# A minibinder for an NrfB-like cytochrome c protein

The target is a bacterial protein containing a cytochrome c-type NrfB-like domain. Its binding site is mostly helical and mixes hydrophobic side chains with polar and charged ones.

Target sequence: MSRNTWRTVLGAATLVCLMSFSPANADNSAAPNINQDPCLKCHKRNGTMQGVHGNEQLQLSCSNCHGEKGIHPRKPNDIMVFTTDITLPPLEANQRCWQCHDATTLGEQAWFHNMHANKLYCWSCHQLHPQDDPALQPPSSQVCRRCHAEQSQALQEVDHG

Starting binder, 63 residues: PYNILELVENTGKSILVKVEGIKDLLSKEQKLEVKFMLFIARDDVEVPQDVKDEIQDMINKLQ

Predicted starting complex, target first:
């Protein structure tokens, strides 16, 4: 039995699909590289993907998360913003992540994904653009304590009492 | 097809099954972390009271 069941369920880096080896793609277009994406011409300071999704072998683009540029920056547009003050409900907004990160698998890896699926956004805990995501490499409870202060205090009273 | 709402509603029982399977293997520090998570689930208004009572029983076993 694993002694670290809570903390050993971490997403591994996903190996890249081999479709990038197509000769037709090599002739006329480069495979997508999120850190060479045209969006960065305007979003230089805050648009770089330094985290795991920045791996060029994943062949991601900014639109895989944010949606198609369309008429952006004109409004209305379909660019998705990953803040917590949006009006889109969590179950709907989190679909953007679940398109690649299977919700059942996430819940099996860490039960709190199930508890928060309809209450919080994936980015309420995860930080994707920085190199480090504290929700992937935290002490198991540190991310939780930002919101669950009452339970954190109750634990301290039991341990010291 | 998945049903996220059904998974959320059953999470309290899933937590208890997992903790029961490993509780005798946990260090003191790991028991404190498990208790913290059980406190959160116990205090959740969406968790049925019978499940909350079972959660409290597990908290008491993790001495």
């Amino acid at each position: 039995m694993s002694r670290n069941t809570w903390r050993t369920v971490l997403g591994a880096a996903t190996l890249v699909c081999l479709m990038s080896f197509s000769p037709a793609n090599a002739d006329n277009s480069a495979a997508p590289n999120i850190n060479q994406d045209p969006c960065l011409k305007c979003h230089k300071r805050n648009g770089t993907m330094q985290g795991v999704h920045g791996n060029e072998q994943l062949q991601l683009s900014c639109s895989n998360c944010h949606g198609e540029k369309g008429i952006h920056p004109r409004k209305p547009n379909d660019i998705m913003v990953f803040t917590t003050d949006i009006t889109l409900p969590p179950l709907e907004a989190n679909q953007r992540c679940w398109q690649c990160h299977d919700a059942t698998t996430l819940g099996e890896q860490a039960w709190f994904h199930n508890m928060h699926a309809n209450k919080l956004y994936c980015w309420s805990c995860h930080q994707l653009h920085p190199q480090d995501d504290p929700a992937l490499q935290p002490p198991s409870s540190q991310v939780c304590r930002r919101c669950h202060a009452e339970q954190s205090q109750a634990l301290q009273e039991v341990d010291h009492g | 097809p998945y049903n996220i709402l059904e998974l959320v509603e059953n999470t309290g029982k899933s937590i208890l099954v997992k903790v029961e399977g490993i509780k005798d293997l946990l260090s003191k520090e790991q028991k404190l972390e498990v208790k913290f998570m059980l406190f959160i689930a116990r205090d959740d208004v969406e968790v049925p009271q019978d499940v909350k009572d079972e959660i409290q029983d597990m908290i008491n076993k993790l001495q």

Every structure and outcome here is a computed prediction, and none rests on a binding measurement.

The binder's first helix lies along target Trp111, Asn114 and Met115. Its second helix faces the target stretch from Ser141 to Asp159, and the loop that follows reaches target Lys119. All mutations are in the binder, and each variant is built on and compared with the current lead, initially the starting design.

## The two helices

Q: Binder Tyr2 and Leu7 both graze target Thr104, and Leu7 also brushes target Asn114. What do Tyr2→Ser and Leu7→Glu do together?

A: Predicted binding is about the same, so the current lead stays. Ser2 has no lasting contact, while Glu7 still brushes target Asn114. Binder Val8 gains packing on target Met115 and binder Thr11 a hydrogen bond to target Asn114, but binder Met37 loses target Trp111. The old side chains probably contribute little in this pose.

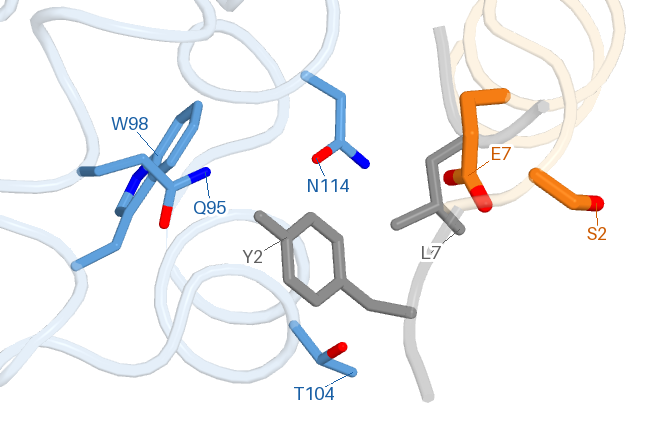
Tyr2→Ser and Leu7→Glu near target Thr104 and Asn114, with old side chains gray, new ones orange and target residues blue. Here and below, any dashes link polar atoms that lie close in one sampled model; the text follows the consensus of the predictions, so the two can differ.

Q: In the second helix, binder Leu32 rests against target Leu155 and Asp159, and binder Glu33 hydrogen-bonds to target Ser141. How do Leu32→Phe and Glu33→Trp fare?

A: The pair underperforms in silico and is dropped. The model finds no reliable placement for the binder. The larger rings may crowd the interface, but either mutation could be responsible.

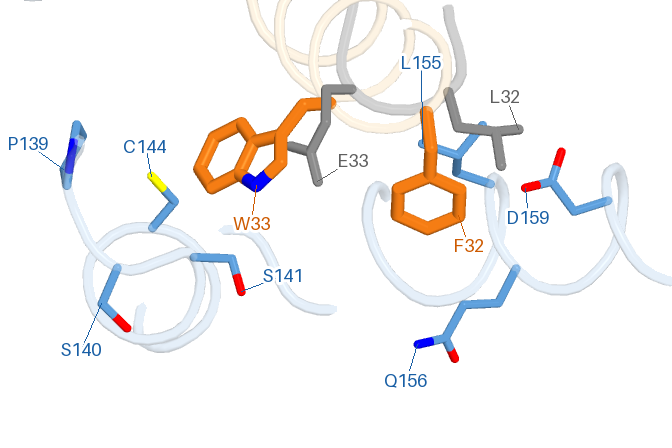
Leu32→Phe and Glu33→Trp beside target Ser141, Leu155 and Asp159.

Q: Binder Phe39 lies against target Gln151, Ala154 and Leu155. What follows from Phe39→Leu?

A: The variant is predicted to bind about as well as the current lead, which is retained. Leu39 loses target Ala154 but keeps the other partners, suggesting that an aliphatic side chain can do most of the ring's work.

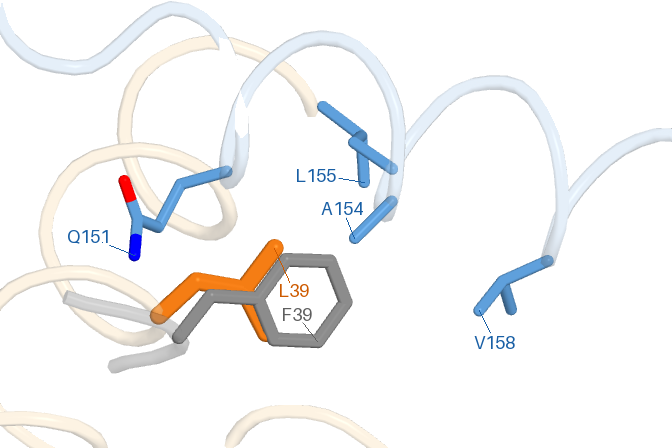
Phe39→Leu beside target Gln151, Ala154 and Leu155.

Q: Binder Ala41, in the second helix, has no regular contact with the target. What does Ala41→Ile do?

A: It is predicted to stabilize the complex greatly, and this variant becomes the current lead. Ile41 reaches target Trp111, and the pose shifts. Binder Ile4, Leu7 and Val8 gain packing on target Asn118, Asn114 and Met115, respectively. The larger hydrophobic side chain probably fills space beside the indole ring and helps seat the first helix.

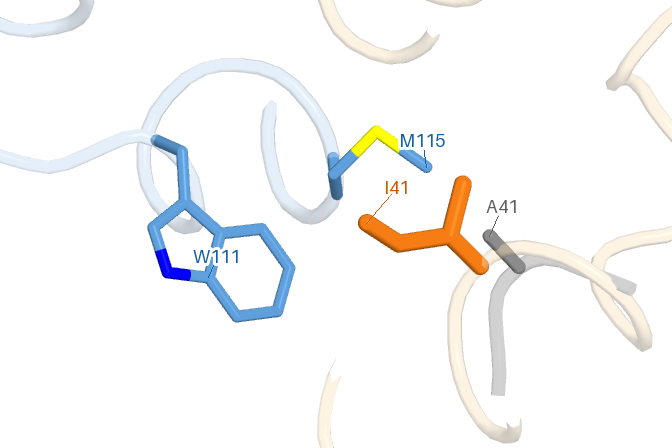
Ala41→Ile beside target Trp111 and Met115.

Q: Binder Leu32 contacts target Leu155 and Asp159. What is the effect of Leu32→Pro?

A: By the model, this variant is far less likely to bind, and it is discarded. No dependable pose emerges. Proline lacks the backbone amide hydrogen used in helical hydrogen bonds, so it may distort the second helix as well as remove leucine's packing.

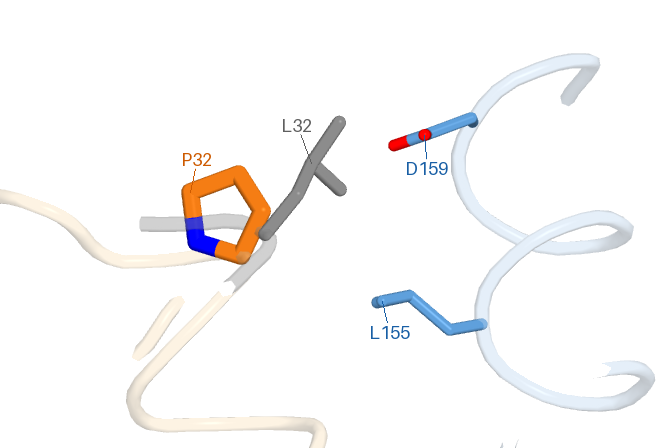
Leu32→Pro beside target Leu155 and Asp159.

## The edges of the interface

Q: Binder Ile4 sits against target Leu91 and Asn118, while binder Asp43 hydrogen-bonds to target Gln151. What happens with Ile4→Glu and Asp43→Asn?

A: The pair is predicted to bind far worse and is not kept. Glu4 has the same neighbors, but Asn43 only skims target Gln151. Binder Leu32 and Phe39 lose target Leu155, and binder Ile40 loses target Gln151. Binder Lys35 gains a salt bridge to target Asp159, and binder Ile41 reaches target Met115. A charge beside leucine, the missing hydrogen bond, or both could explain the decline.

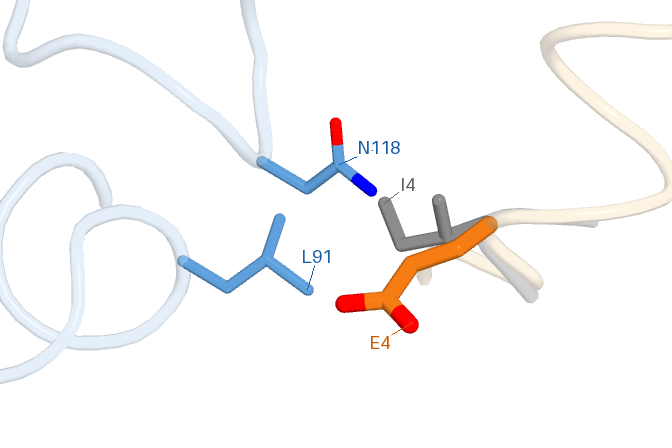
Ile4→Glu beside target Leu91 and Asn118.

Q: Binder Lys35 lightly touches target Leu155 and Val158. Binder Glu46, in the loop, hydrogen-bonds to target Asn118 and forms a salt bridge with target Lys119. How do Lys35→Trp and Glu46→Asp fare?

A: The variant outperforms the current lead in silico, and both mutations carry forward. Trp35 lies on target Val158, and Asp46 preserves the glutamate's interactions. Binder Lys28 gains a salt bridge to target Asp159, although binder Ile4 loses target Leu91 and binder Glu33 loses its bond to target Ser141. Added hydrophobic cover may help, but neither mutation can be credited alone.

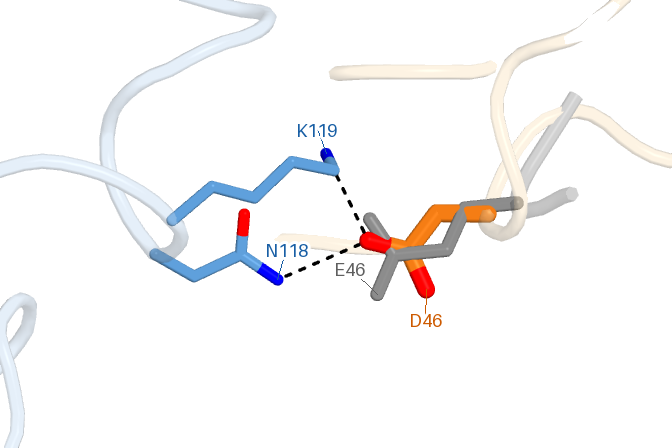
Glu46→Asp beside target Asn118 and Lys119.

## The middle of the interface

Q: Binder Ile41 leans on target Trp111. What does Ile41→Leu change?

A: Predicted stability is essentially unchanged, and isoleucine stays. Leu41 contacts target Trp111 and Met115. The position seems to need more hydrophobic bulk than alanine offers, with little preference about branching.

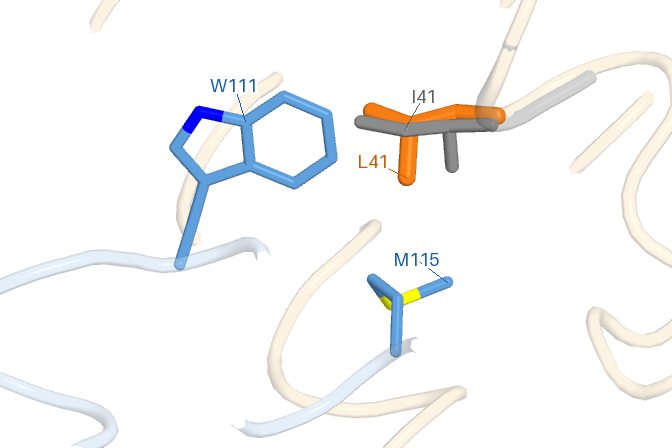
Ile41→Leu beside target Trp111 and Met115.

Q: Binder Phe36 nestles among target Ser141, Cys144, Arg145, His148, Gln151, Ser152 and Leu155. What follows from Phe36→Ser?

A: The mutation is predicted to destabilize the complex and is dropped. Ser36 keeps only target Leu155, probably leaving most of the pocket unfilled.

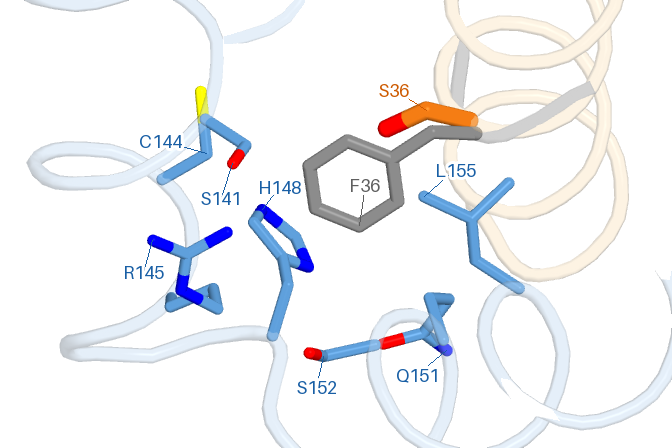
Phe36→Ser among target Cys144, Arg145, His148 and Leu155.

Q: Binder Val8, in the first helix, touches target Met115. How does Val8→Arg fare?

A: It is predicted to bind worse, so valine remains. Arg8 still packs there, and it hydrogen-bonds to target Asn118 and the backbone of target Asn114 and Met115. Binder Tyr2 gains target Leu91 and Ala117. However, the arginine lies near the like charge of target Lys119, and binder Asp46 loses its bond to target Asn118. Repulsion and competition may outweigh the new bonds.

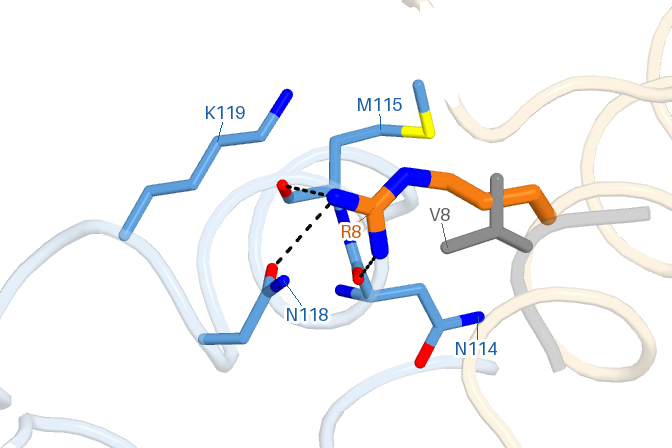
Val8→Arg beside target Asn114, Met115, Asn118 and Lys119.

Q: Binder Phe36 occupies the pocket around target Arg145 and His148, and binder Met37 meets target Trp111. What do Phe36→Tyr and Met37→Trp do?

A: Together they underperform in silico, and neither is kept. Tyr36 hydrogen-bonds to target Ser152 and the backbone of target Arg145 and His148, but stops packing against that histidine. Trp37 still meets target Trp111. Burying a hydroxyl or fitting a bulky indole may be costly, though the contacts do not settle the cause.

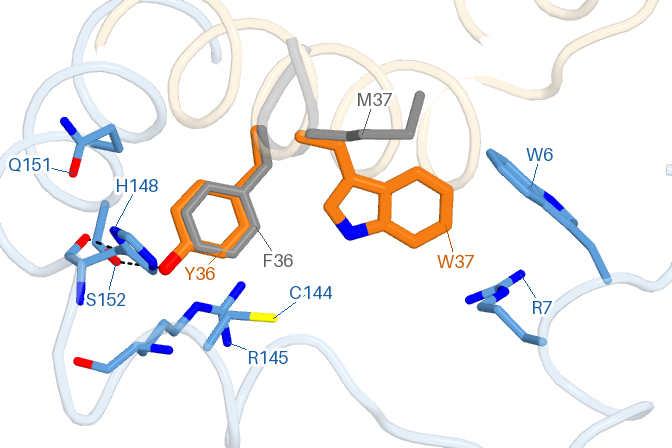
Phe36→Tyr and Met37→Trp with target Arg145, His148 and Ser152.

Q: Binder Ile40 fits against target His148 and Gln151. What is the effect of Ile40→Asn?

A: The model makes binding far less likely, and the current lead stands. The variant has no trustworthy pose to inspect. Although its target neighbors are polar, isoleucine probably covers their flat or nonpolar surfaces in a way asparagine cannot.

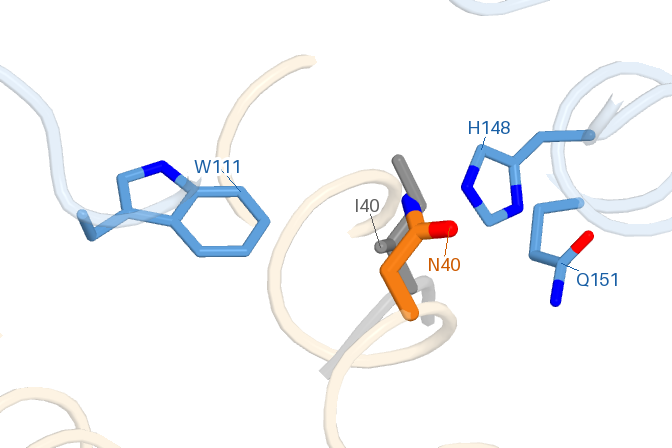
Ile40→Asn beside target Trp111, His148 and Gln151.

Q: Binder Phe39 covers target Gln151, Ala154 and Leu155. What happens with Phe39→Asp?

A: It is predicted to destabilize the complex severely and is discarded. Asp39 makes no persistent contact. Binder Leu32 loses target Leu155 and Asp159, and binder Lys28 loses its salt bridge. Since leucine is tolerated here, the likely problem is a short, charged group facing a hydrophobic patch.

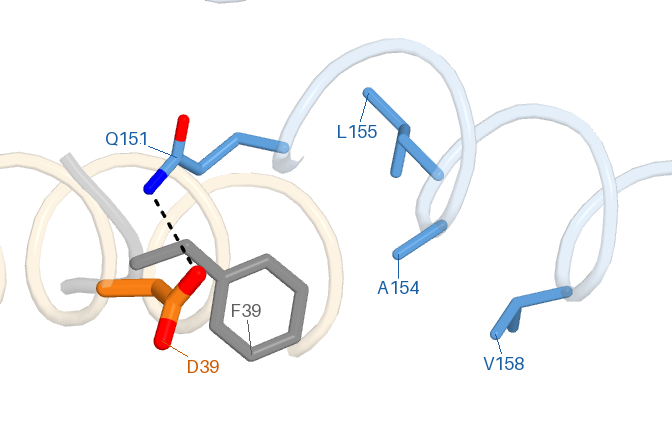
Phe39→Asp beside target Gln151, Ala154 and Leu155.

Q: Binder Val8 rests on target Met115. What does Val8→Ile do?

A: This variant is predicted to bind better and becomes the current lead. Ile8 keeps the same partner, while binder Ile4 regains target Leu91 and binder Thr11 loses packing on target Asn114. The extra carbon may improve the fit against methionine without bringing in a charge, as arginine does.

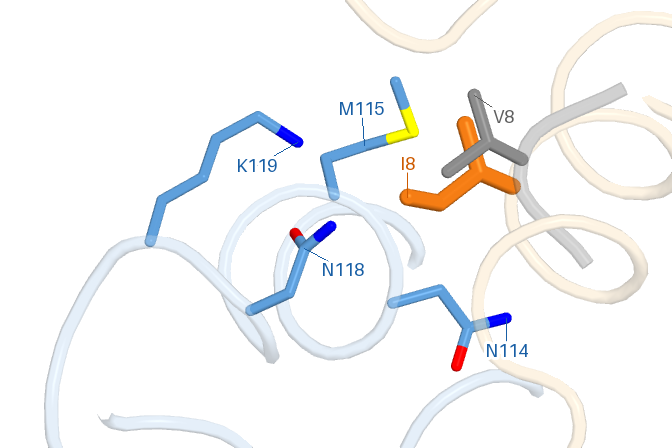
Val8→Ile beside target Asn114, Met115 and Lys119.

Q: Binder Ile40 now touches target Trp111, His148 and Gln151. How does Ile40→Tyr fare?

A: It underperforms by a wide margin in silico and is dropped. The model cannot place the binder with any certainty. A long, rigid ring may be too large for the space that isoleucine occupies.

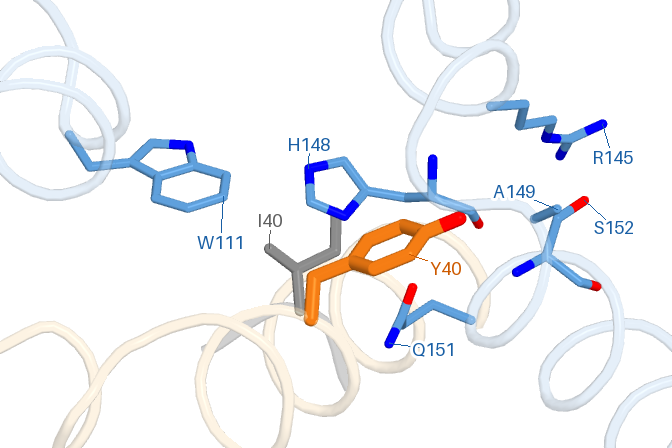
Ile40→Tyr, with the variant laid onto the earlier design's pose, near target Trp111, His148 and Gln151.

## The loop and the neighboring helix faces

Q: Binder Val45, in the loop, only grazes target Lys119. What follows from Val45→Tyr?

A: Predicted binding is worse, and valine stays. Tyr45 lies against target Trp111, Met115, His116 and His148 and hydrogen-bonds to target His116. Binder Asp44 turns to target His148, giving up target Met115 and its salt bridge to target Lys119, while binder Ile40 loses target Trp111. The ring seems to displace interactions worth more than those it adds.

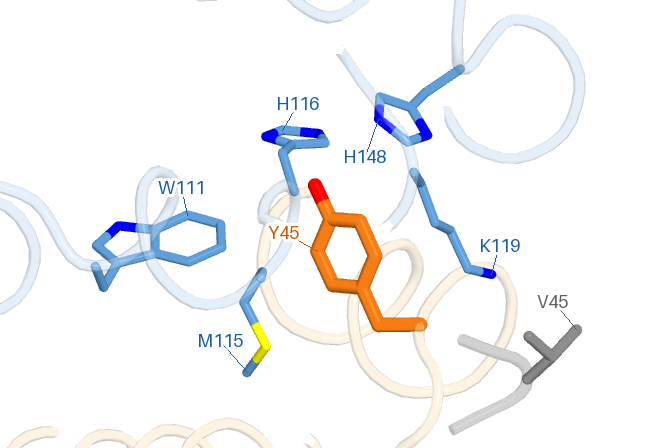
Val45→Tyr, with the old binder laid onto the new pose, near target Trp111, Met115, His116 and His148.

Q: Binder Leu7, in the first helix, lies against target Asn114. What is the effect of Leu7→Ala?

A: The mutation is predicted to stabilize the complex and joins the current lead. Ala7 still contacts target Asn114, which gains a hydrogen bond from binder Tyr2. A small, helix-favoring residue may leave room for that polar interaction.

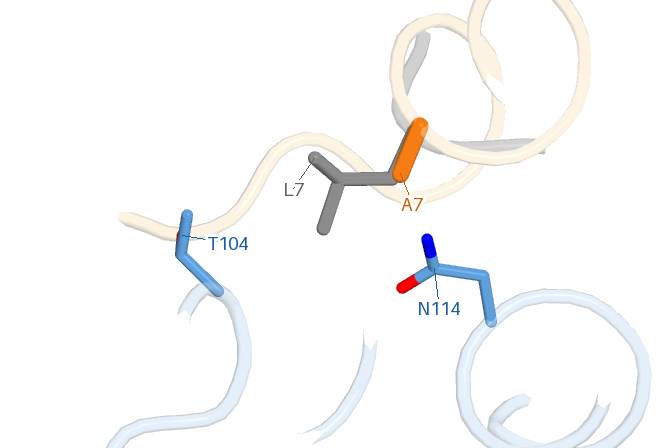
Leu7→Ala beside target Thr104 and Asn114.

Q: Binder Phe36 spans the pocket from target Ser141 to Leu155. Binder Asp44 touches target Met115 and pairs with the charge of target Lys119. What do Phe36→Leu and Asp44→Ala do?

A: By the model, the variant is less likely to bind, and it is set aside. Leu36 reaches only target Ser141 and Gln151, while Ala44 skims target Met115 and cannot form the salt bridge. Either loss, or both, could account for the result.

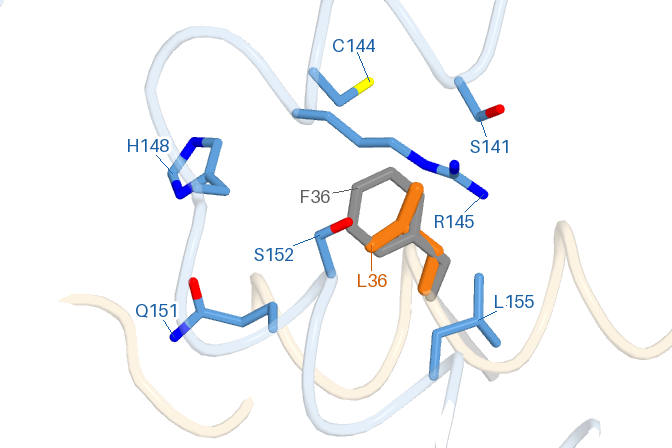
Phe36→Leu among target Ser141, Arg145, His148 and Gln151.

Q: Binder Ile40 sits between target Trp111, His148 and Gln151. What happens with Ile40→Gln?

A: The variant is predicted to bind worse, so isoleucine remains. Gln40 hydrogen-bonds to target His148 and Gln151 and packs against the histidine, but loses target Trp111. Binder Phe36 also loses target Ser141, Cys144 and Arg145. The polar bonds apparently do not repay the lost packing.

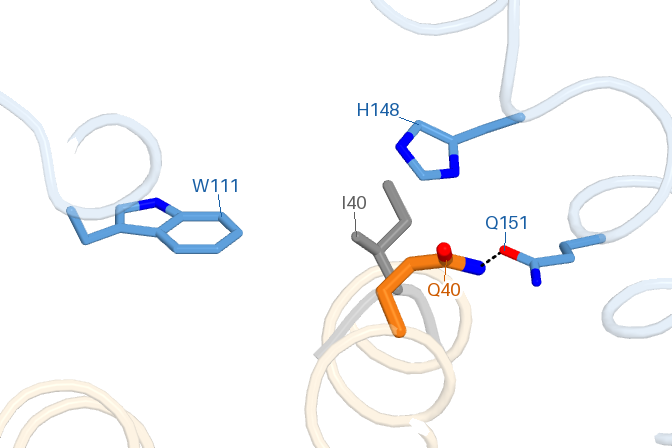
Ile40→Gln beside target Trp111, His148 and Gln151.

## The whole interface

The best design in the series carries Leu7→Ala, Val8→Ile, Lys35→Trp, Ala41→Ile and Glu46→Asp. It is predicted to bind far better than the starting design, and its interface is modelled with confidence.

Final binder sequence: PYNILEAIENTGKSILVKVEGIKDLLSKEQKLEVWFMLFIIRDDVDVPQDVKDEIQDMINKLQ

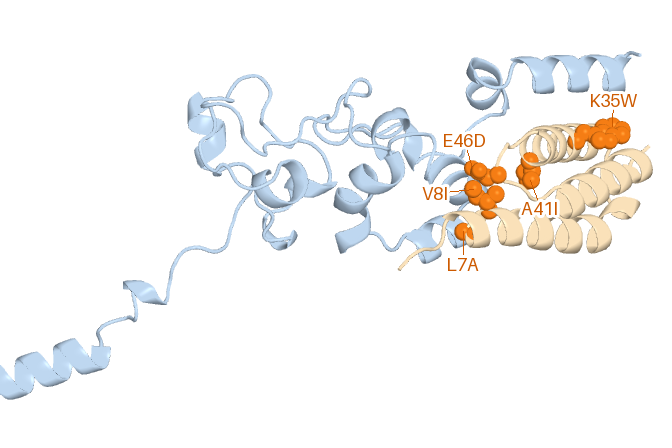
The final complex, with the target pale blue, the binder pale orange and side chains that differ from the start shown as orange spheres.

The predictions favor a closely fitted hydrophobic face on the binder's second helix. Binder Phe36 fills the pocket around target Arg145 and His148, and binder Ile40 is preferred over asparagine, glutamine and tyrosine. Binder position 41 wants isoleucine or leucine against target Trp111, and position 39 accepts phenylalanine or leucine against target Leu155. Binder Leu32 and Trp35 extend this face, although the tryptophan is assessed only together with binder Asp46.

On the first helix, the model prefers isoleucine at position 8 against target Met115 and alanine at position 7 beside target Asn114. At the edges, the favored design matches charges: binder Asp44 and Asp46 pair with target Lys119, and binder Lys28 with target Asp159.

The predictions argue against proline within the second helix, a small side chain at binder position 36, an acid at 39, a bulky ring at 40 or 45, and positive charge near target Lys119. They also disfavor extra hydrogen bonds that come at the cost of existing packing or salt bridges.